# Mutating an antibody Fv against 3-hydroxyanthranilate 3,4-dioxygenase

## The sequences and the site

The target is 3-hydroxyanthranilate 3,4-dioxygenase from Actinomycetes: MNRRRMLHAFKAAKEVGDYEDAAVLQEAVDPQLYLSRNRLTQPFHLVCAKDTVITQLSGAARITLRDSSVNSFGMTIGDMAYIPAGTPHQIVPTEEGVCLRYMPLDAGLVGAAWYCPGCDVEVQRYEWTHSNDLPAAGFYAEACARFNADQQGRTCGKCGSVHPAIDLAAYGWKEQG

The starting binder is an antibody Fv, a pair of heavy-chain and light-chain variable domains: VH: QVQLQESGPGLVKPSETLSLTCTVSGFSVSRATWHWVRQAPGKGLEWLGVIDSNGRTRYNTPFTSRLTISVDTSKNQFSLKLSSVTAADTAVYYCARADFASLDHWGQGTLVTVSS VL: EIVLTQSPDFQSVTPKEKVTITCRASQSVYSFLHWYQQKPDQSPKLLIKHAKTLVSGIPSRFSGSGSGTDFTLTINSLEAEDAATYYCQQGLIVPYTFGQGTKLEIK

In silico complex, binder last:
Amino acid sequence: MNRRRMLHAFKAAKEVGDYEDAAVLQEAVDPQLYLSRNRLTQPFHLVCAKDTVITQLSGAARITLRDSSVNSFGMTIGDMAYIPAGTPHQIVPTEEGVCLRYMPLDAGLVGAAWYCPGCDVEVQRYEWTHSNDLPAAGFYAEACARFNADQQGRTCGKCGSVHPAIDLAAYGWKEQG
Amino acid sequence: QVQLQESGPGLVKPSETLSLTCTVSGFSVSRATWHWVRQAPGKGLEWLGVIDSNGRTRYNTPFTSRLTISVDTSKNQFSLKLSSVTAADTAVYYCARADFASLDHWGQGTLVTVSS
Amino acid sequence: EIVLTQSPDFQSVTPKEKVTITCRASQSVYSFLHWYQQKPDQSPKLLIKHAKTLVSGIPSRFSGSGSGTDFTLTINSLEAEDAATYYCQQGLIVPYTFGQGTKLEIK
């Protein structure tokens, strides 16, 4: 993705897929913007060390939240959602759409968290240092690969159920052993 | 800038509990995953355990009955307790922050000697 | 538990030469293999994360390669300050484990 002072979001979105979160502005700009075109449910709850804002530019989604007084809300074209630092959130598209995420240039730690399908307790989370040196989807793919490999780590501590593995191929993520 | 500093007694008697605290500055202890690693004199690194940002702990197999890792968010600290120590537990103890289970920030380490 | 075996245990090297250290995992760790440098009386320092990614502030003479079970740390032109013990570490599956270490000395 070419990083510029100005871009047309829908033209650029033709080059991105599910949760690619492609950085679209020049490297020194603060805040940074990340672009995705989502059709699949996000395969984890994202946790950001800093505040972030999500804008729905096309399509529709529901955002589900953890550790928040609001546990979900719908996003249609033009809606913006403020996600406070430390709030696990998951994008659940109801119609394929373009999504824009604002984050600080120095975003600090970002993480992925998973919850037991049966009893809804947190099963596992991983954190990494956010960097524009690698595509954001690369970090997401690595987190999911690690989650898949550690079966004890994706076993629910409350009910003992093993969380299903994430289908990396469905997201176009390379599984690199 | 993130900094980690271990503190605690340098000498512990056999059979007692080794207790160490890692003070974190420049970053919230509640927003990351934290590890303890030790190194016996002249030996390699040994991973002890981890506590994630949600308080969930995982311990290395030999330590599951003796090791407790905990967080104190009000003091921005996390701690290690190792019960029933022997001379084999003499080591430099390090606290560290995780980045994808790589350890990107380390404390300076503190030597704990187990001796009567 | 995943056992990491480093080779060699010890190497005495001449400055400006190329040094290669290997780490072999008892089962695939994909790319979740990290390299640390530890100088005497110091904390370990992360050099390479995720097999190949050079950490910010680490000299470009350090590089990492490999995936799966076989990994390599390379120092392309050894400096005197590179005398240290080097550890690999897998971060895929708890318990996380370290290799036994490779000590480099300057001739």
């Amino acid at each position: 993705m070419n990083r510029r002072r100005m871009l047309h979001a829908f033209k650029a979105a033709k080059e991105v897929g599910d949760y690619e979160d492609a950085a679209v502005l020049q490297e020194a700009v603060d805040p940074q913007l990340y672009l995705s075109r989502n059709r699949l449910t996000q395969p984890f709850h994202l946790v950001c060390a800093k505040d972030t804002v999500i804008t729905q530019l096309s399509g529709a989604a529901r955002i589900t939240l953890r550790d928040s007084s609001v546990n979900s809300f719908g996003m249609t074209i033009g809606d913006m959602a403020y996600i406070p630092a430390g709030t696990p959130h998951q994008i659940v598209p109801t119609e394929e759409g373009v999504c824009l995420r604002y984050m600080p240039l120095d975003a600090g730690l970002v993480g992925a968290a998973w919850y037991c399908p049966g009893c809804d307790v947190e099963v596992q989370r991983y954190e990494w240092t956010h960097s524009n040196d690698l595509p954001a989807a690369g970090f997401y793919a690595e987190a999911c690969a690690r989650f898949n490999a550690d079966q004890q780590g994706r076993t629910c501590g409350k009910c003992g159920s093993v969380h299903p593995a994430i289908d990396l191929a469905a997201y176009g993520w390379k599984e690199q052993g | 800038q993130v900094q980690l500093q271990e503190s605690g007694p340098g000498l512990v008697k056999p059979s007692e509990t080794l207790s160490l605290t890692c003070t974190v500055s420049g970053f919230s202890v509640s927003r990351a995953t934290w590890h303890w690693v030790r190194q016996a004199p002249g030996k390699g690194l040994e991973w002890l355990g981890v506590i994630d940002s949600n308080g969930r702990t995982r311990y290395n197999t030999p330590f599951t009955s003796r090791l407790t890792i905990s967080v104190d968010t009000s003091k921005n600290q996390f701690s290690l307790k190792l019960s029933s120590v022997t001379a084999a537990d003499t080591a430099v103890y390090y606290c560290a922050r995780a980045d994808f289970a790589s350890l990107d920030h380390w404390g300076q380490g503190t030597l704990v000697t187990v001796s009567s | 538990e995943i056992v990491l075996t480093q080779s060699p245990d010890f190497q005495s090297v001449t400055p400006k030469e190329k040094v290669t250290i290997t780490c072999r995992a008892s089962q695939s760790v994909y790319s979740f293999l990290h390299w640390y440098q530890q100088k005497p009386d110091q904390s370990p320092k992360l050099l390479i994360k995720h097999a190949k990614t050079l950490v910010s502030g680490i000299p470009s003479r350090f590089s990492g390669s490999g995936s799966g079970t076989d990994f390599t740390l390379t120092i392309n032109s050894l400096e005197a300050e590179d005398a240290a013990t080097y550890y690999c570490q897998q971060g895929l599956i708890v318990p996380y484990t370290f290799g036994q270490g490779t000590k480099l000395e300057i001739k």

Numbering runs sequentially along each chain and follows no antibody scheme. All structures and changes in binding here come from computation, not from measurement.

The site has two main parts. Target strand residues Val123 to Thr129, with Glu122 just before them, offer backbone and side-chain hydrogen bonds to the heavy-chain binding loops, or CDRs. A helical stretch carrying target Phe139, Glu142, Arg146 and Ala149, followed by Asp150, mostly faces the light-chain CDRs. Heavy-chain Phe100 lies between the two parts and touches both.

Each design adds one mutation to the baseline, the best design so far. At first, this is the starting Fv.

## Design 1: heavy-chain Asp52 to Gly

For heavy-chain Asp52 to Gly, the predicted call is worse. In CDR-H2, the aspartate rests against target Arg125 but also lies near the like charge of target Glu122. Glycine makes no steady contact, and the hydrogen bond from heavy-chain Thr33 to target Glu127 disappears, as does the packing of heavy-chain Asp99 against target Thr129. Lost contacts and a more flexible loop probably outweigh any relief from repulsion.

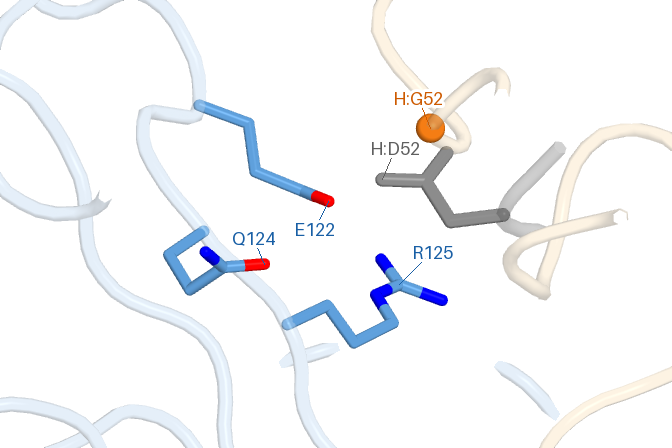
Heavy-chain Asp52 to Gly, with the old residue in gray, the new one in orange, and target Glu122, Gln124 and Arg125 in blue. Dashes in these pictures mark polar contacts in a single prediction; the text counts only contacts that most of the models share.

## Design 2: light-chain Ile93 to Lys

With light-chain Ile93 to Lys, the modelled interface is likely far worse than the baseline's. This CDR-L3 isoleucine sits against target Ala149 and Asp150. Lysine might seem a natural partner for the aspartate, but the variant cannot be placed reliably on the target. A long, charged side chain may be a poor substitute for isoleucine's compact shape.

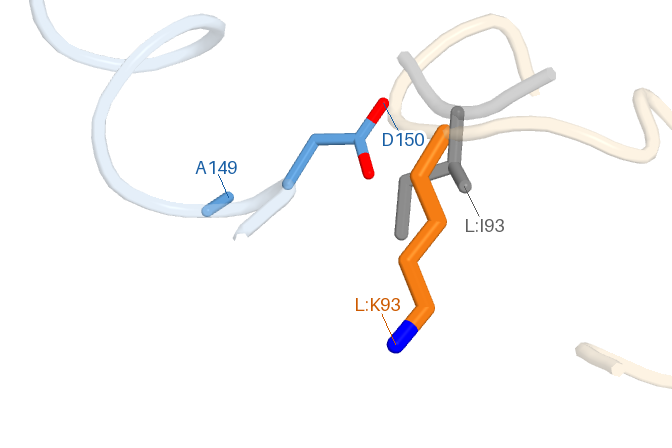
Light-chain Ile93 to Lys, beside target Ala149 and Asp150.

## Design 3: light-chain Tyr96 to Arg

Under light-chain Tyr96 to Arg, predicted affinity for the target goes down sharply. The tyrosine, also in CDR-L3, forms a hydrogen bond with target Arg146. No dependable structure emerges for the variant, so we can only infer the cause: arginine would remove that partner and bring two positive charges together.

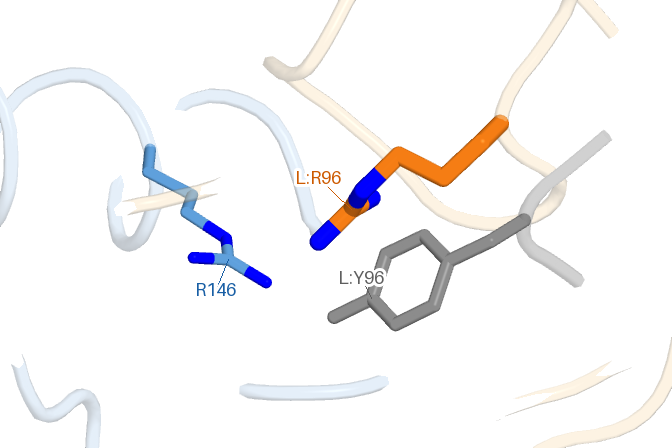
Light-chain Tyr96 to Arg, with target Arg146.

## Design 4: heavy-chain Asp99 to Ser

In the heavy-chain Asp99 to Ser variant, binding is expected to be much weaker than in the baseline. From CDR-H3, the aspartate lies against target Trp128 and Thr129 and hydrogen-bonds to both the backbone and the side chain of that threonine. The variant's contacts are uncertain. Serine can form hydrogen bonds too, but it may be too short to reach these partners.

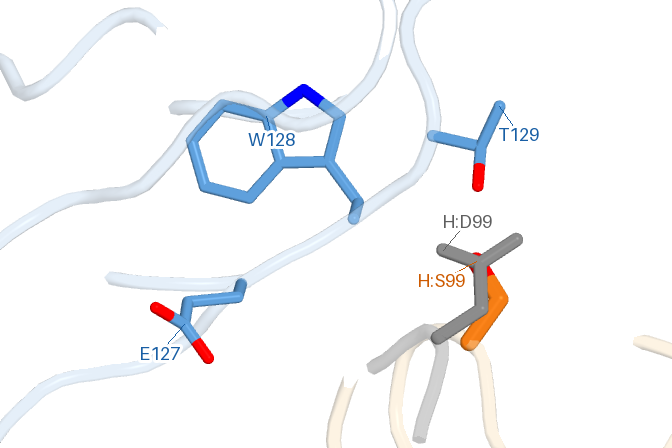
Heavy-chain Asp99 to Ser, alongside target Glu127, Trp128 and Thr129.

## Design 5: heavy-chain Arg58 to Tyr

Heavy-chain Arg58 to Tyr greatly weakens predicted binding. This CDR-H2 arginine forms a salt bridge with target Asp150, and with tyrosine there the Fv has no clear position on the target. Tyrosine offers bulk and a hydroxyl but no positive charge, which suggests that the charge pair matters.

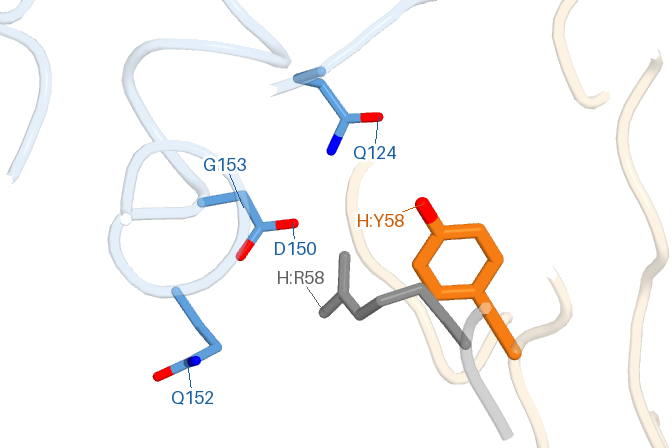
Heavy-chain Arg58 to Tyr, with target Gln124, Asp150, Gln152 and Gly153.

## Design 6: light-chain Phe32 to Trp

Carrying light-chain Phe32 to Trp, the modelled complex appears less stable than the baseline. The CDR-L1 phenylalanine lies on the target helix at Glu142, Ala145 and Arg146. Tryptophan keeps those contacts and reaches target Gln176, while heavy-chain Arg31 gains a hydrogen bond to the backbone of target Ala49. These contacts do not explain the decline, although the larger ring may fit less comfortably.

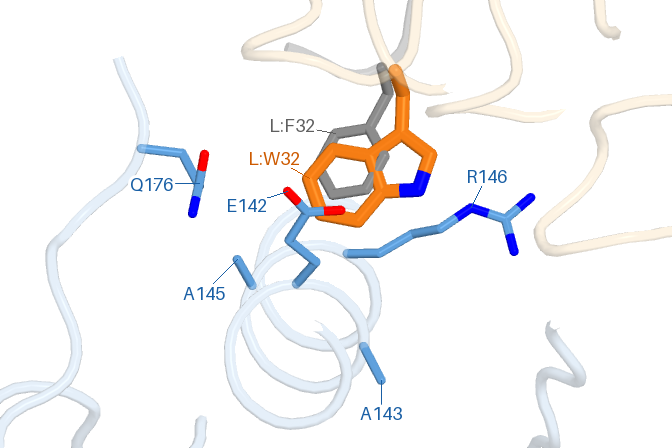
Light-chain Phe32 to Trp, among target Glu142, Ala145, Arg146 and Gln176.

## Design 7: light-chain Ile93 to Ala

For light-chain Ile93 to Ala, the computed call is far worse. Alanine removes most of the side chain that meets target Ala149 and Asp150, and the bound arrangement becomes uncertain. Since a small neutral residue fares badly too, charge alone is unlikely to explain the lysine result. Both mutations give up isoleucine's particular fit.

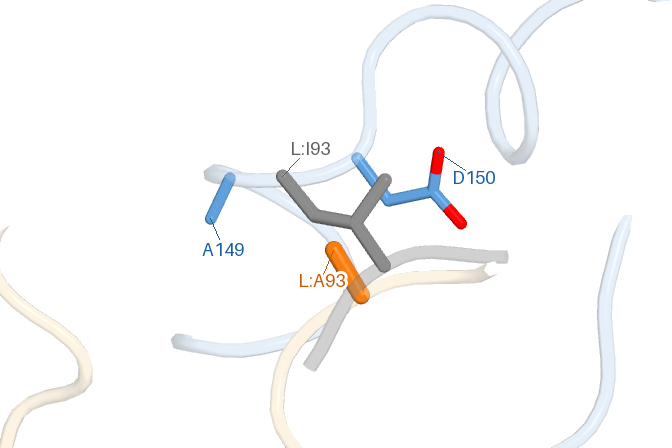
Light-chain Ile93 to Ala, next to target Ala149 and Asp150.

## Design 8: heavy-chain Arg58 to His

With heavy-chain Arg58 to His, the predicted interface is likely much poorer than the baseline's. As with tyrosine, no trustworthy complex emerges. Histidine is shorter than arginine and mostly uncharged at neutral pH, so it probably cannot maintain the salt bridge to target Asp150 either.

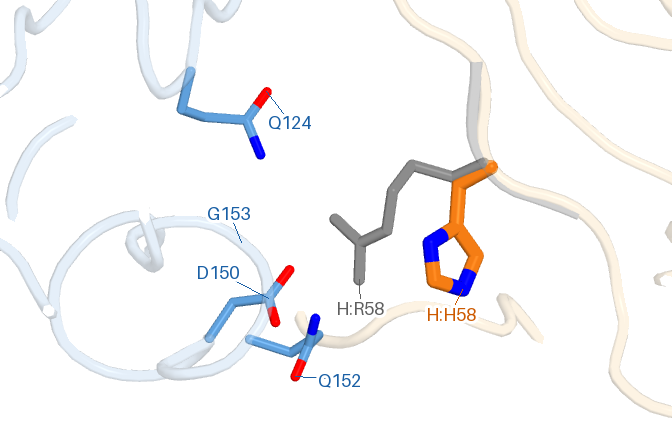
Heavy-chain Arg58 to His, overlaid on the baseline's pose near target Gln124, Asp150, Gln152 and Gly153.

## Design 9: heavy-chain Asn54 to His

Under heavy-chain Asn54 to His, computed affinity holds roughly steady. The CDR-H2 asparagine touches and hydrogen-bonds to target Glu122, whereas histidine does both with target Arg125. New hydrogen bonds join the heavy-chain Ser53 backbone to target Glu127, and heavy-chain Arg56 to the target Glu122 backbone.

In exchange, heavy-chain Thr33 loses its bond to target Glu127, heavy-chain Asp99 loses its bond to the target Thr129 side chain, and heavy-chain Phe27 leaves target Leu109. Heavy-chain Asp52 also comes near the like charge of target Glu127. Gains and losses seem to cancel, and the asparagine stays.

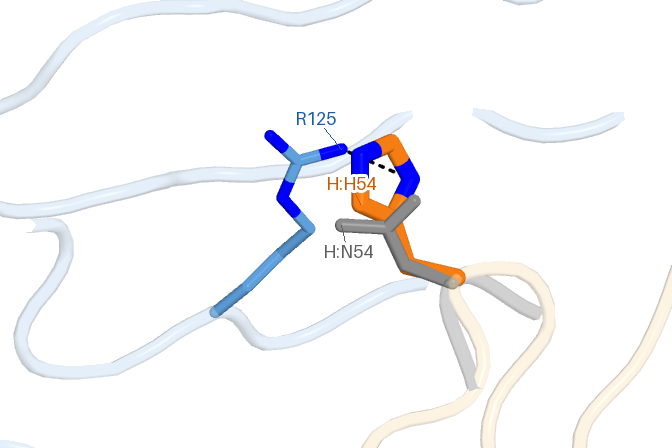
Heavy-chain Asn54 to His beside target Arg125, with the earlier binder overlaid on the new pose.

## Design 10: heavy-chain Arg31 to Glu

In the heavy-chain Arg31 to Glu variant, predicted binding is much stronger than in the baseline. The CDR-H1 arginine rests on target Ala85, while glutamate only grazes target Leu109. The heavy-chain Ser53 backbone gains a hydrogen bond to target Glu127, and heavy-chain Asn54 settles against target Arg125. Heavy-chain Phe27 leaves target Leu109, and heavy-chain Asp99 now holds target Thr129 only by the threonine's backbone.

These exchanges do not obviously account for so large a gain. Reversing a charge at the rim may improve the wider electrostatics or let the loops seat differently. This design becomes the baseline, and Glu31 is carried forward.

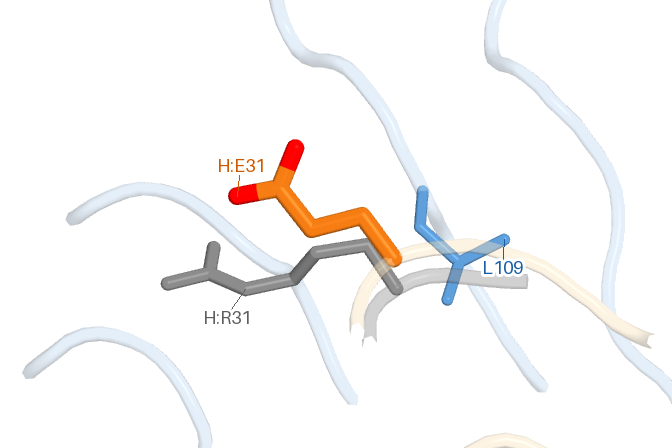
Heavy-chain Arg31 to Glu near target Leu109, with the earlier binder overlaid on the new pose.

## Design 11: light-chain Ile93 to Leu

Light-chain Ile93 to Leu is predicted to weaken binding greatly. Leucine still meets target Ala149 and Asp150. Elsewhere, the heavy-chain Phe100 backbone gains a hydrogen bond to target Arg146, and heavy-chain Asp52 comes away from target Arg125. Little here explains the size of the drop. Isoleucine branches closer to the backbone than leucine, and lysine and alanine do not branch at all, so exact shape may matter more than hydrophobicity.

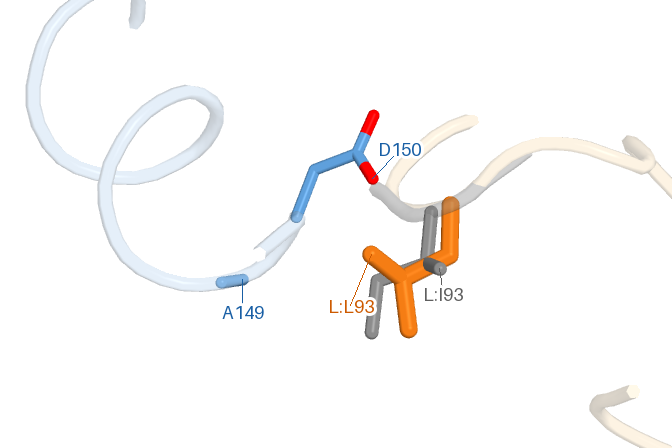
Light-chain Ile93 to Leu, with target Ala149 and Asp150.

## Design 12: light-chain Tyr30 to Glu

Carrying light-chain Tyr30 to Glu, the computed complex appears more stable than the baseline. This CDR-L1 tyrosine touches target Gln176 and Gly177 in the starting Fv but has no lasting contact in the current baseline. Glutamate lies near target Glu175, a like charge, so local contacts do not explain the gain. A more negative binder surface may help at longer range. The new baseline carries both light-chain Glu30 and heavy-chain Glu31.

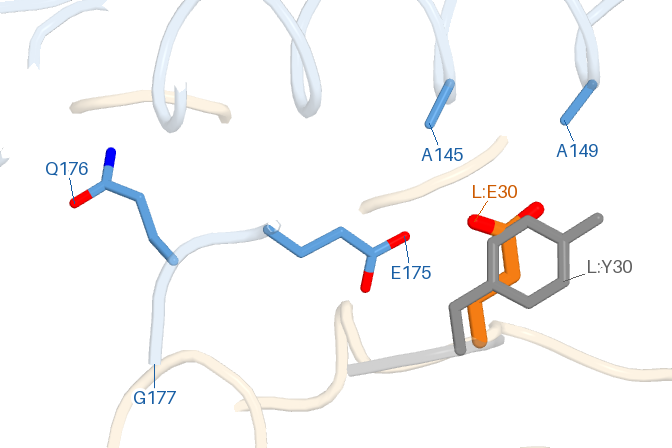
Light-chain Tyr30 to Glu, with target Ala145, Ala149, Glu175, Gln176 and Gly177.

## Design 13: heavy-chain Arg56 to Lys

For heavy-chain Arg56 to Lys, the predicted call is no real difference. Both side chains reach from CDR-H2 to hydrogen-bond with the backbone of target Val123, and lysine adds a bond to target Gln124. Either long, positive donor seems adequate, and the baseline keeps arginine.

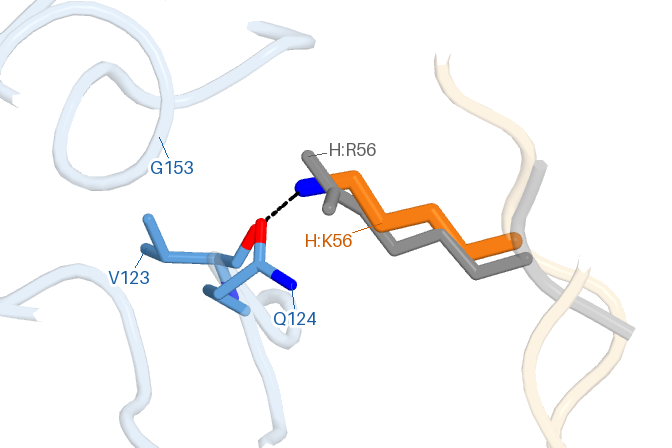
Heavy-chain Arg56 to Lys, near target Val123, Gln124 and Gly153.

## Design 14: heavy-chain Ala101 to Glu

With heavy-chain Ala101 to Glu, the modelled interface is likely about equal to the baseline's. The CDR-H3 alanine scarcely reaches target Arg146, whereas glutamate lies against it without forming a salt bridge. That arginine gains a hydrogen bond to the heavy-chain Phe100 backbone but loses the one to light-chain Tyr96. The trade appears even, and alanine stays.

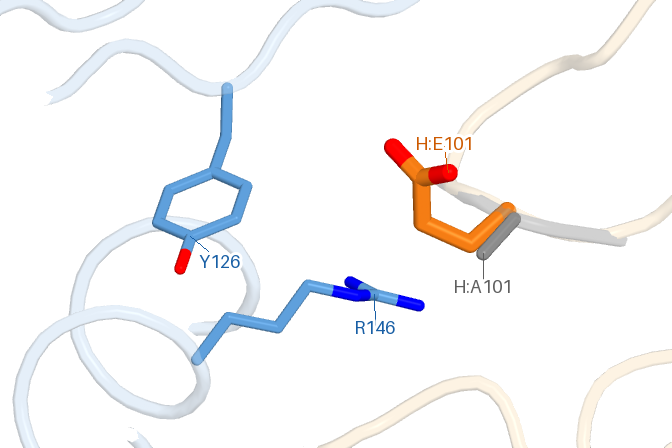
Heavy-chain Ala101 to Glu, beside target Tyr126 and Arg146.

## The resulting design

The best design combines heavy-chain Arg31 to Glu with light-chain Tyr30 to Glu. It is predicted to bind far better than the starting Fv, and its interface is modelled with confidence.

Its sequence is: VH: QVQLQESGPGLVKPSETLSLTCTVSGFSVSEATWHWVRQAPGKGLEWLGVIDSNGRTRYNTPFTSRLTISVDTSKNQFSLKLSSVTAADTAVYYCARADFASLDHWGQGTLVTVSS VL: EIVLTQSPDFQSVTPKEKVTITCRASQSVESFLHWYQQKPDQSPKLLIKHAKTLVSGIPSRFSGSGSGTDFTLTINSLEAEDAATYYCQQGLIVPYTFGQGTKLEIK

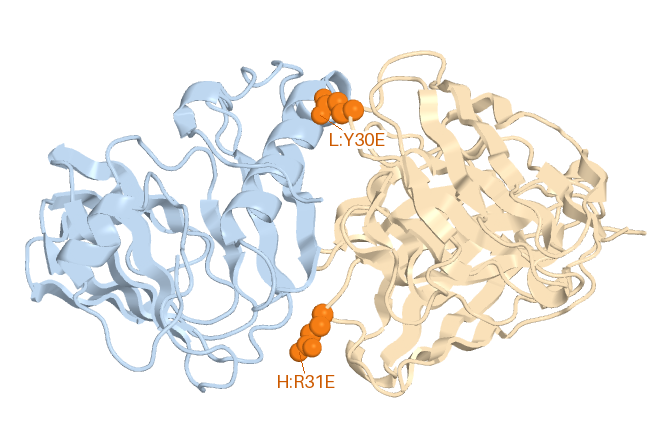
The whole final complex, with the target in pale blue, the binder in pale orange, and heavy-chain Glu31 and light-chain Glu30 as orange spheres.

## What this target wants from a binder

Along the target strand, the predictions favor polar side chains with enough reach: heavy-chain Asp99 at target Trp128 and Thr129, and heavy-chain Asp52 at target Arg125. Heavy-chain Thr33 and Ser53 bond to target Glu127, and the heavy-chain Phe100 ring spans strand and helix, though no mutation tests these residues. Heavy-chain position 54 accepts Asn or His, and position 56 accepts Arg or Lys.

Around the helix, the predictions favor heavy-chain Arg58 to pair with target Asp150, light-chain Tyr96 to bond with target Arg146, and the specific hydrophobic shapes of light-chain Phe32 and Ile93.

The predicted gains come from glutamate at two lightly engaged positions, heavy-chain 31 and light-chain 30. The changes to avoid are shortening the two contact aspartates, removing the salt bridge, placing arginine opposite target Arg146, enlarging light-chain Phe32, and replacing light-chain Ile93, even with leucine.